Scientist: What kind of surface does this antibody Fv cover on its target?

Colleague: A mostly helical patch, mixing charged and nonpolar side chains, on a cell division ZapA family protein from Pseudomonadota. The structures and binding effects are all computed, and only experiments could confirm them.

Scientist: The target sequence is: MANVTLTIGTRPFTVACRDGEEARLQQLGRMLDERWPGALRAAGNVPGERAMLFVALMLADALDEIQHRPPEGAAVSEPALARIADRLEALANALERDPVAG

The starting heavy and light chains are: VH: EVQLVESGGGLVQPGGSLKLSCAASSFNFGNAAINWVRQAPGKGLEWVARINTKAKNYDTYYADSVKDRFTISRDDSKNTAYLQMNNLKTEDTAVYYCARENTFINDYVDYWGQGTLVTVSS VL: QTVVTQEPSLTVSPGGTVTLTCGSSTGADLSGYDVNWVQQKPGQAPRGLIGSTDLRISGTPARFSGSLLGGKAALTLSGVQPEDEAEYYCLLLGSSYAVFGGGTKLTVL

Predicted complex (target, then binder):
């Protein structure tokens, strides 16, 4: 087990991960961080749980669009989507344990 | 992948009319706003018009240069947006592009068509 | 009437770093806008690069980044490639209107 620190906006989040998953987790963290400034603006520039919810909604919207596109390889799409959903759930749980003041 | 195909361009005399179409595929058309953008020969890009989604009451907006002459519309059942251009002027000569706009959470333009040429000359 | 100002042209060597800027003629702070960056190569249709000021649109190479710098929008290219030679437009999306900048011609040599 290793600990990885994800920086989303200015706030660090420490997440435990399996050995060998550190680089992938950092990549997913960058995807969240890229959406943070837009999400923060949508939340009235108040950092916190609501801004992070908007990050999650932006990602869910992108996922929903992929699911409604004609698939090139349906079997490949389903496992990848499941992994994304698992990571979003883990992030949501982390946010609930560590509330961010606006 | 996501495609936008403009059509309906052509040669028209000043004072004439044309109707452009933007046919969309491979995305949920009803969830996106549509913009028309034009480019006169050798010039930069100019925003022309915008039509929002059903959820935002199909609100429409126009550049001052085309207001009261151009009408943007959409038919979500056909995945198509339109630009009705009336009382055309030589200054309206341009390639007309349609572009998809995401309006969920934040607004941004991501996908563009290849354009259709409108030439207004006597 | 808001006029959006961009550098008319910039030159950069391959592998170099360049920053294009986008500002209002009135000096207004662009933090209230959703700023987009659009690439157009000669003879081609425009292509979206950056949306919402700093979000890379799907397919945009990681060497492109968007930001705000002193109330202006900025597009930074790090490690410029020859295929990045193009015209770059900023687009300000407001609630009821949109306006393009004049474009920056980027030359890579």
């Amino acid at each position: 087990m290793a600990n990885v620190t994800l920086t989303i906006g200015t706030r660090p989040f420490t997440v435990a991960c399996r050995d060998g998953e550190e680089a992938r987790l950092q990549q997913l963290g960058r995807m969240l961080d890229e959406r943070w400034p837009g999400a923060l603006r949508a939340a009235g520039n108040v950092p916190g749980e609501r801004a992070m919810l908007f990050v999650a909604l932006m990602l869910a919207d992108a996922l929903d669009e992929i699911q409604h596109r004609p698939p090139e390889g349906a079997a490949v799409s389903e496992p990848a989507l499941a992994r994304i959903a698992d990571r979003l759930e883990a992030l949501a749980n982390a946010l609930e344990r560590d509330p961010v003041a606006g | 992948e996501v495609q936008l195909v403009e059509s309906g361009g052509g040669l028209v005399q000043p004072g004439g009319s044309l109707k452009l179409s933007c046919a969309a595929s491979s995305f949920n058309f009803g969830n996106a706003a549509i913009n028309w953008v034009r480019q006169a020969p050798g010039k930069g890009l100019e925003w022309v018009a915008r039509i929002n989604t059903k959820a935002k009451n199909y609100d429409t907006y126009y550049a001052d240069s085309v207001k009261d002459r151009f009408t943007i519309s959409r038919d979500d059942s056909k995945n198509t947006a339109y630009l009705q251009m009336n009382n055309l002027k030589t200054e309206d000569t341009a390639v007309y592009y349609c572009a998809r706009e995401n309006t969920f959470i934040n607004d941004y333009v991501d996908y563009w068509g290849q354009g259709t040429l409108v030439t207004v000359s006597s | 009437q808001t006029v959006v100002t961009q550098e008319p042209s910039l030159t950069v060597s391959p592998g170099g770093t360049v920053t294009l800027t986008c500002g209002s003629s009135t000096g207004a702070d662009l933090s209230g806008y959703d700023v987009n960056w659009v690439q157009q190569k000669p003879g081609q249709a425009p292509r979206g690069l950056i949306g919402s000021t700093d979000l890379r649109i799907s397919g945009t190479p990681a060497r492109f980044s968007g930001s705000l710098l002193g109330g202006k929008a900025a597009l930074t290219l790090s490690g410029v490639q020859p295929e990045d030679e193009a015209e770059y437009y900023c687009l300000l999306l407001g609630s009821s209107y949109a306006v393009f900048g004049g474009g920056t011609k980027l030359t890579v040599l």

Numbering runs sequentially along each chain, without an antibody scheme. What does heavy Arg100 to Ile, in CDR-H3, do?

Colleague: That candidate ranks lower than the start, which remains the working design. A long, positive side chain becomes a shorter, nonpolar one, but neither version can be placed reliably on the target, so contacts cannot explain the drop.

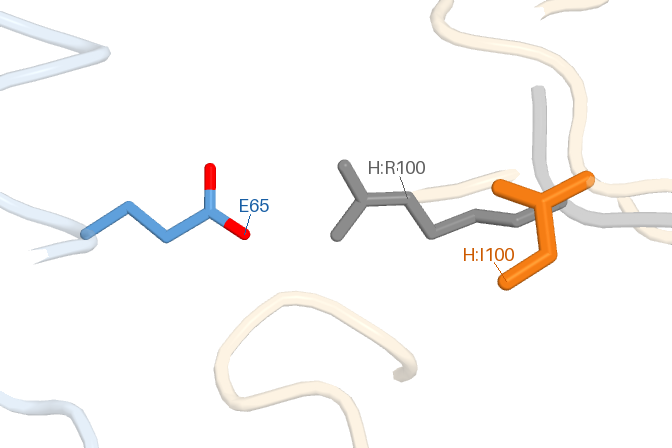
Heavy Arg100 to Ile, with the old side chain in gray, the new one in orange and target Glu65 in blue. Here and below, any dashes link polar atoms that lie close in one sampled model; only those that persist from model to model count as bonds in the text.

Scientist: And heavy Asn106 to Pro, in the same loop?

Colleague: It is inferior by the score, so Asn stays. Proline removes a polar amide and restricts the backbone, which may disturb the loop, though again there is no dependable pose to inspect.

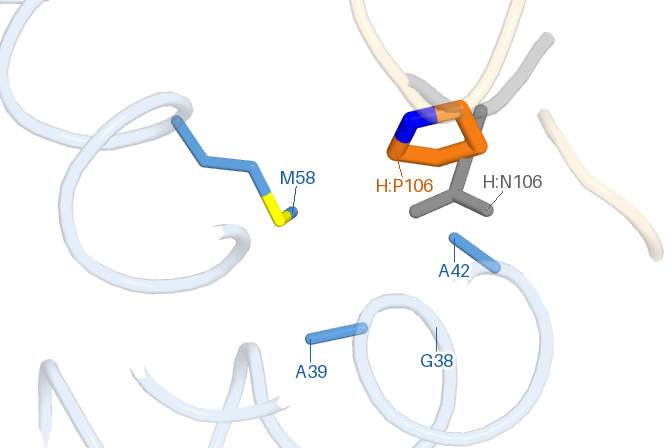
Heavy Asn106 to Pro, with target Gly38, Ala39, Ala42 and Met58.

Scientist: What about light Asp54 to Phe, in CDR-L2?

Colleague: The modelled interaction gets stronger, and Phe joins the working design. With Asp the binder's placement is uncertain; now it has a credible pose, with the new ring against target Pro37. Proline's nonpolar ring probably suits an aromatic partner better than a carboxylate.

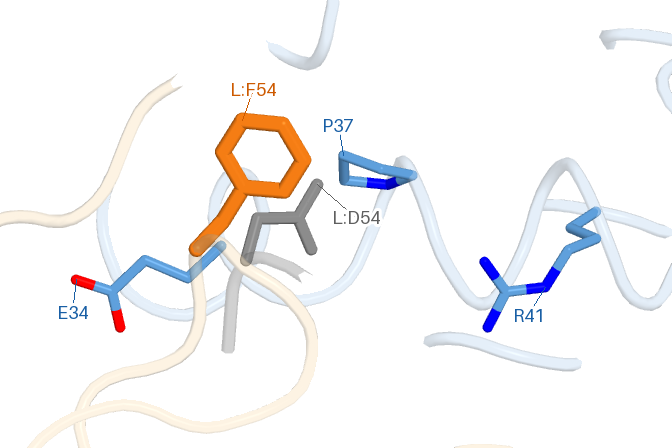
Light Asp54 to Phe, with target Glu34, Pro37 and Arg41.

Scientist: How does heavy Tyr111 to Arg, at the end of CDR-H3, compare?

Colleague: It ranks about level with the working design, and Tyr is kept. Tyr only grazes target Arg69, and the replacement finds no lasting partner, so this position seems peripheral.

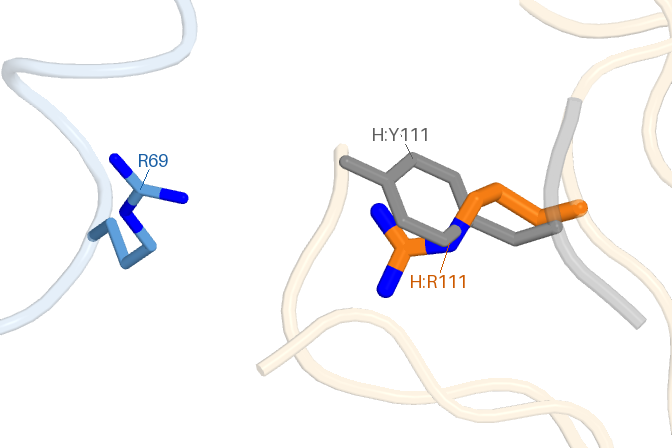
Heavy Tyr111 to Arg, with target Arg69.

Scientist: What happens with light Ser52 to Asp, in CDR-L2?

Colleague: This candidate ranks higher and becomes the working design. Ser has no consistent contact, whereas Asp forms a salt bridge with target Arg41. Light Asp34 gives up its own bridge to that arginine, which suggests that light position 52 is the better place from which to meet the positive charge.

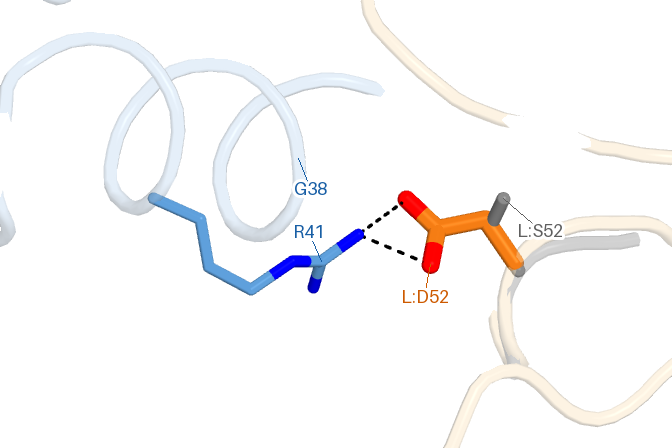
Light Ser52 to Asp, with target Gly38 and Arg41.

Scientist: Back in CDR-H3, what about heavy Asn106 to Trp?

Colleague: The modelled interaction gets much weaker, so the change is dropped. In the working design, Asn rests against target Met58; with Trp, the binder has no reliable placement. The bulky indole may not fit where the small amide sits.

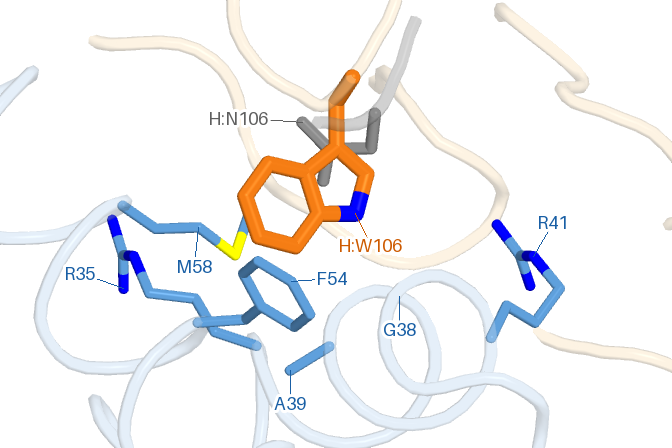
Heavy Asn106 to Trp, with target residues including Gly38, Arg41, Phe54 and Met58.

Scientist: And next door, heavy Ile105 to Pro?

Colleague: It ranks far lower, and Ile stays. Ile nestles against target Phe54 and Met58, a hydrophobic patch well suited to its branched hydrocarbon. With Pro the pose becomes uncertain, plausibly because the ring offers less reach and constrains the loop.

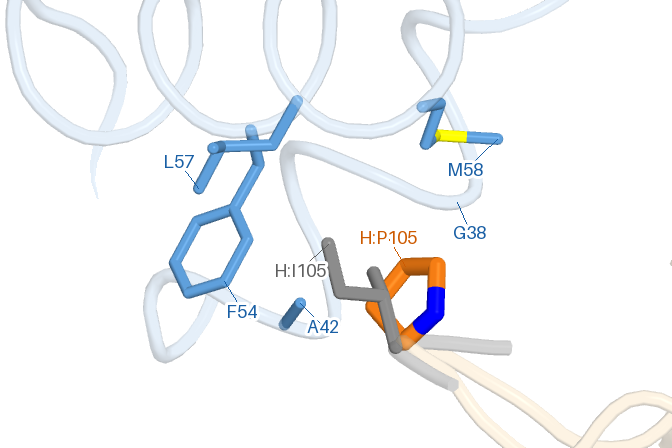
Heavy Ile105 to Pro, with target residues including Phe54, Leu57 and Met58.

Scientist: What does heavy Asn102 to Val do in that loop?

Colleague: The candidate is inferior by the score and is set aside. Asn brushes target Asp61, while Val holds no steady contact. A polar amide may suit that acidic neighbourhood better, but so faint a contact is a thin explanation.

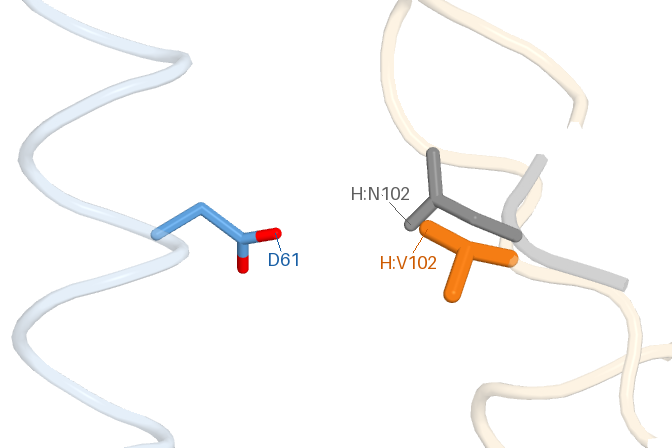
Heavy Asn102 to Val, with target Asp61.

Scientist: How about light Asp52 to Gln?

Colleague: The modelled interaction weakens, so Asp is retained. The salt bridge to target Arg41 gives way to glancing contacts with target Gly38, Arg41 and Met58, and the binder shifts. Light Asp34 regains its bridge to target Arg41, while heavy Asn106 settles against target Gly38 and hydrogen bonds to its backbone. Apparently these gains do not make up for the missing charge.

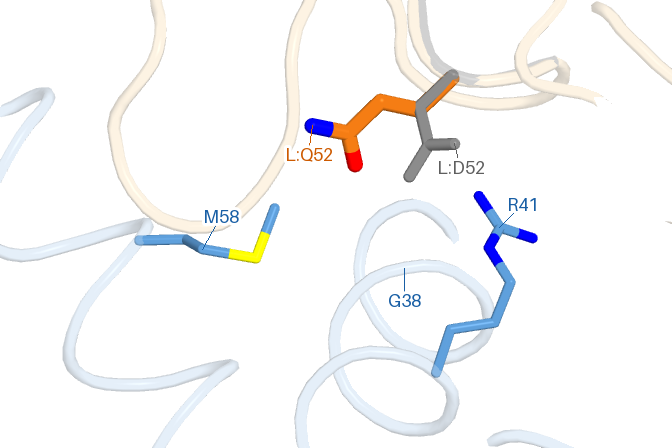
Light Asp52 to Gln, with the old binder laid onto the new pose beside target Gly38, Arg41 and Met58.

Scientist: And light Asp52 to Lys?

Colleague: That ranks far below the working design, which stands. Lys lies against target Met58 instead of pairing with target Arg41, and the pose moves. Heavy Ile105 takes over contact with target Leu57 from heavy Phe104, and heavy Asn106 gains hydrogen bonds to target Asp61 and the backbone of target Met58. The likely cost is putting a positive charge where a negative one complements the arginine.

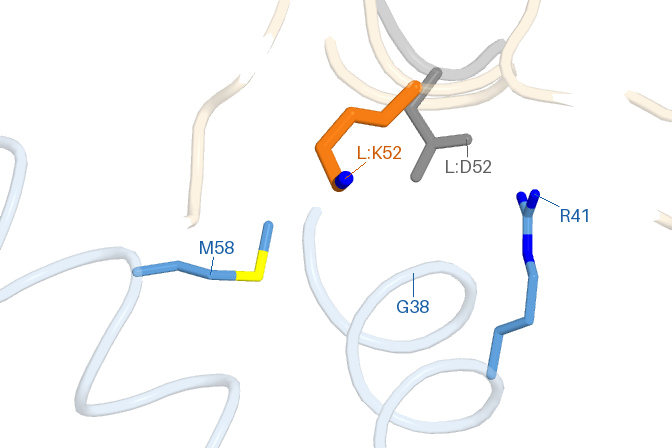
Light Asp52 to Lys, with target Gly38, Arg41 and Met58.

Scientist: What comes of heavy Ile105 to Phe?

Colleague: It ranks lower and is not carried forward. The ring keeps target Phe54 and Met58 and also reaches target Ala42 and Leu57, while light Leu55 picks up target Glu34. However, heavy Asn106 loses its contact with target Met58. The larger side chain may touch more surface at the expense of its neighbour's fit.

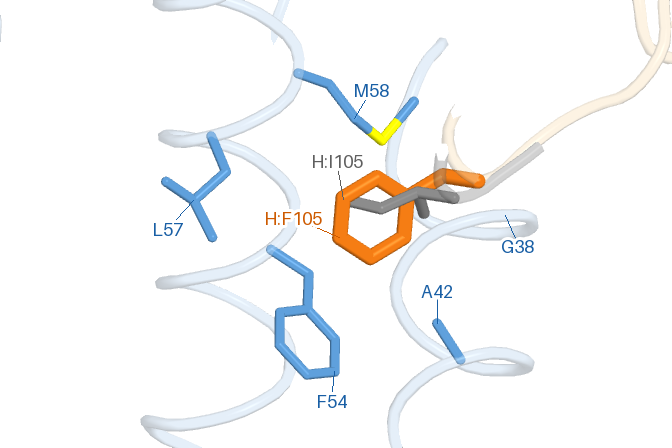
Heavy Ile105 to Phe, with target Gly38, Ala42, Phe54, Leu57 and Met58.

Scientist: And heavy Asn106 to Phe?

Colleague: By the score it is far inferior, so Asn remains. A pose with Asn against target Met58 gives way to no trustworthy pose at all. Together with Trp and Pro, this suggests a position that tolerates neither aromatic bulk nor a constrained backbone.

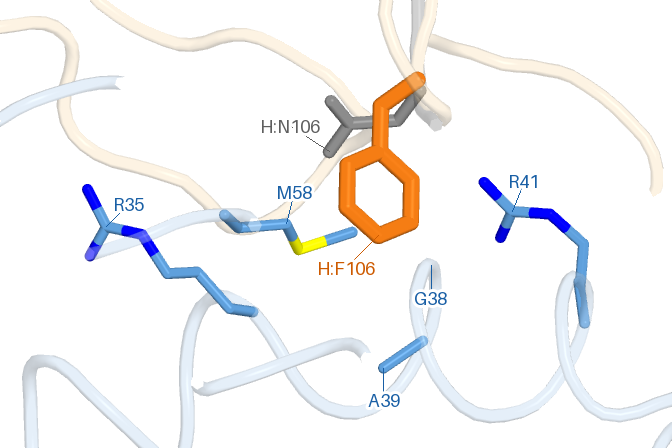
Heavy Asn106 to Phe, with the variant laid onto the earlier design's pose near target Gly38, Arg41 and Met58.

Scientist: What about heavy Ile105 to Thr?

Colleague: The modelled interaction becomes much weaker, and the working design keeps Ile. Where Ile meets target Phe54 and Met58, the Thr candidate cannot be placed with confidence. Thr branches like Ile but is shorter and carries a hydroxyl, so branching alone seems insufficient for this greasy patch.

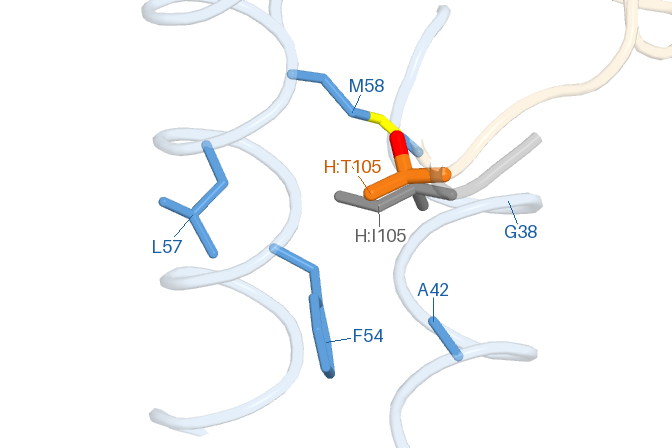
Heavy Ile105 to Thr, with the variant laid onto the earlier design's pose near target Phe54, Leu57 and Met58.

Scientist: How does light Asp52 to Trp fare?

Colleague: It ranks far lower, leaving Asp in place. The carboxylate that pairs with target Arg41 is gone, and the binder's position becomes doubtful. Aromatic rings can stack against arginine, but here lost charge and added bulk probably outweigh any such benefit.

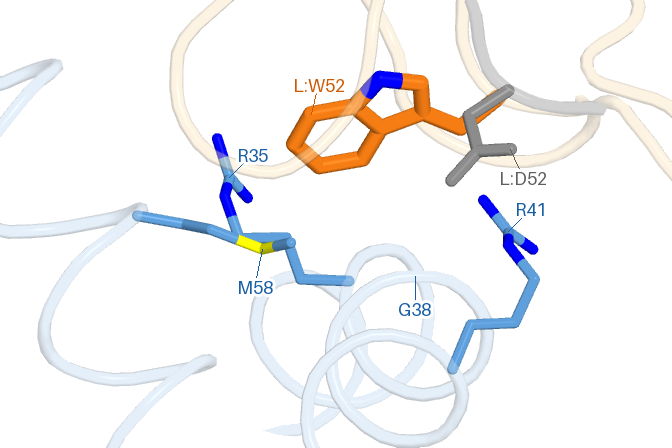
Light Asp52 to Trp, with the variant laid onto the earlier design's pose near target Arg35, Gly38, Arg41 and Met58.

Scientist: What about heavy Phe27 to Tyr, in CDR-H1?

Colleague: It is superior by the score and enters the working design. Phe only skims target Glu65. Tyr hydrogen bonds to target Asp64 and the backbone of target Glu65, and lies against target Glu65 and His68. Neighbouring heavy Asn28 also gains a hydrogen bond to target Glu65. The added hydroxyl seems to anchor the ring on this polar stretch.

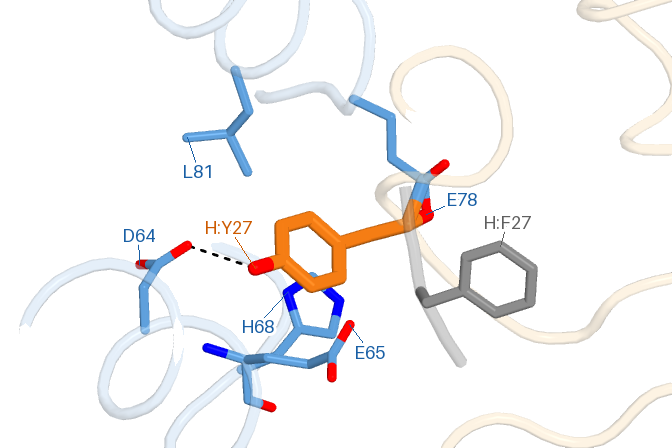
Heavy Phe27 to Tyr, with the old binder laid onto the new pose near target Asp64, Glu65 and His68.

Scientist: What does heavy Ile105 to Met do?

Colleague: The modelled interaction gets weaker, so Ile is kept. Met preserves the contacts with target Phe54 and Met58 and adds target Leu57, but heavy Asn106 again parts from target Met58. A longer, flexible chain may fit less snugly than compact Ile, even though both are hydrophobic.

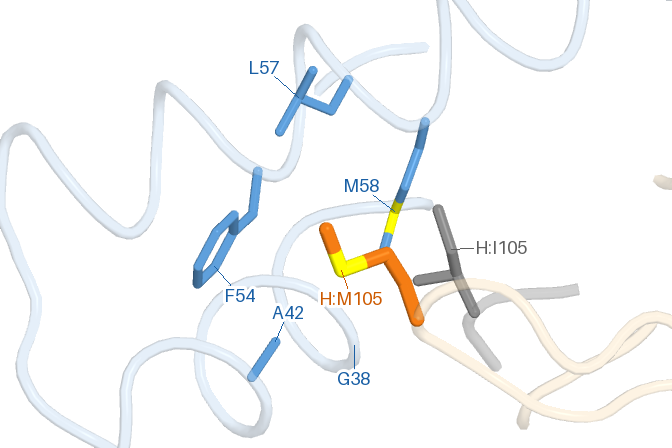
Heavy Ile105 to Met, with target residues including Phe54, Leu57 and Met58.

Scientist: And heavy Ile105 to Tyr?

Colleague: This candidate ranks lower, and the working design is unchanged. Tyr extends from target Phe54 and Met58 to target Ala42 and Leu57. Heavy Phe104 gains contact with target Met58 while heavy Asn106 loses it. That loss accompanies every longer replacement here, which hints that extra reach unsettles the loop's fit.

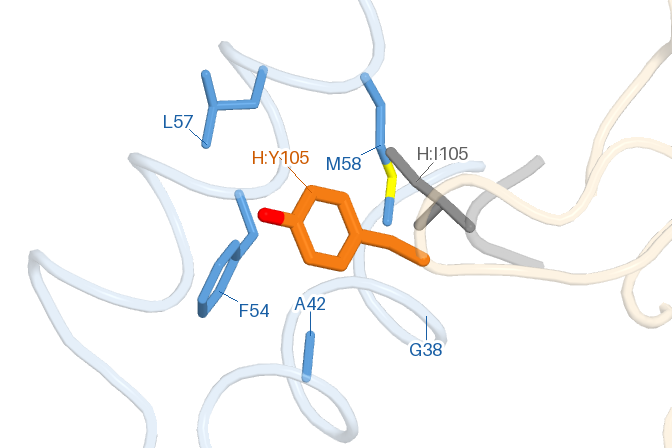
Heavy Ile105 to Tyr, with target Gly38, Ala42, Phe54, Leu57 and Met58.

Scientist: Which design ranks highest overall?

Colleague: The one combining light Asp54 to Phe, light Ser52 to Asp and heavy Phe27 to Tyr. It ranks far above the start, and its interface is predicted with confidence. Its sequence is: VH: EVQLVESGGGLVQPGGSLKLSCAASSYNFGNAAINWVRQAPGKGLEWVARINTKAKNYDTYYADSVKDRFTISRDDSKNTAYLQMNNLKTEDTAVYYCARENTFINDYVDYWGQGTLVTVSS VL: QTVVTQEPSLTVSPGGTVTLTCGSSTGADLSGYDVNWVQQKPGQAPRGLIGDTFLRISGTPARFSGSLLGGKAALTLSGVQPEDEAEYYCLLLGSSYAVFGGGTKLTVL

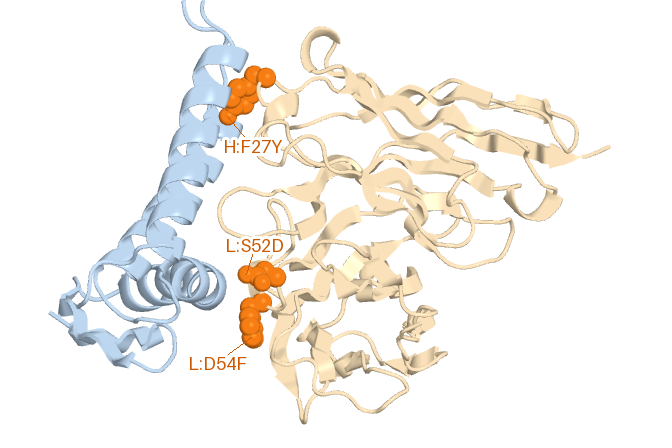
The whole final complex, with the target in pale blue, the binder in pale orange and the side chains that differ from the start as orange spheres.

Scientist: So what does this target want from a binder?

Colleague: The predictions favor a closely fitted hydrophobic centre with matched polar partners around it. In CDR-H3, heavy Phe104 covers target Leu57 and Asp61, heavy Ile105 meets target Phe54 and Met58, and small heavy Asn106 tucks against that same methionine.

On the acidic side, they favor a ring that can hydrogen bond, heavy Tyr27, beside target Asp64, Glu65 and His68. Target Glu65 also takes a hydrogen bond from heavy Asn28 and a salt bridge from heavy Arg100, which may explain the preference for Arg over Ile there.

On the other side, they favor negative light Asp52 for target Arg41 and aromatic light Phe54 for target Pro37. Light Leu55 leans on target Arg35, and light Arg56 forms a salt bridge with target Glu34 despite lying against the like-charged target Arg30. The backbones of light framework residues Ala62 and Phe64 hydrogen bond to that target arginine, though no candidate probes these supporting positions.

The predictions disfavor Pro, Thr or longer side chains at heavy 105, Pro or large aromatics at heavy 106, Val at heavy 102, and removing or reversing the charge at light 52. On this surface, matching shape and charge appears to matter more than touching additional residues.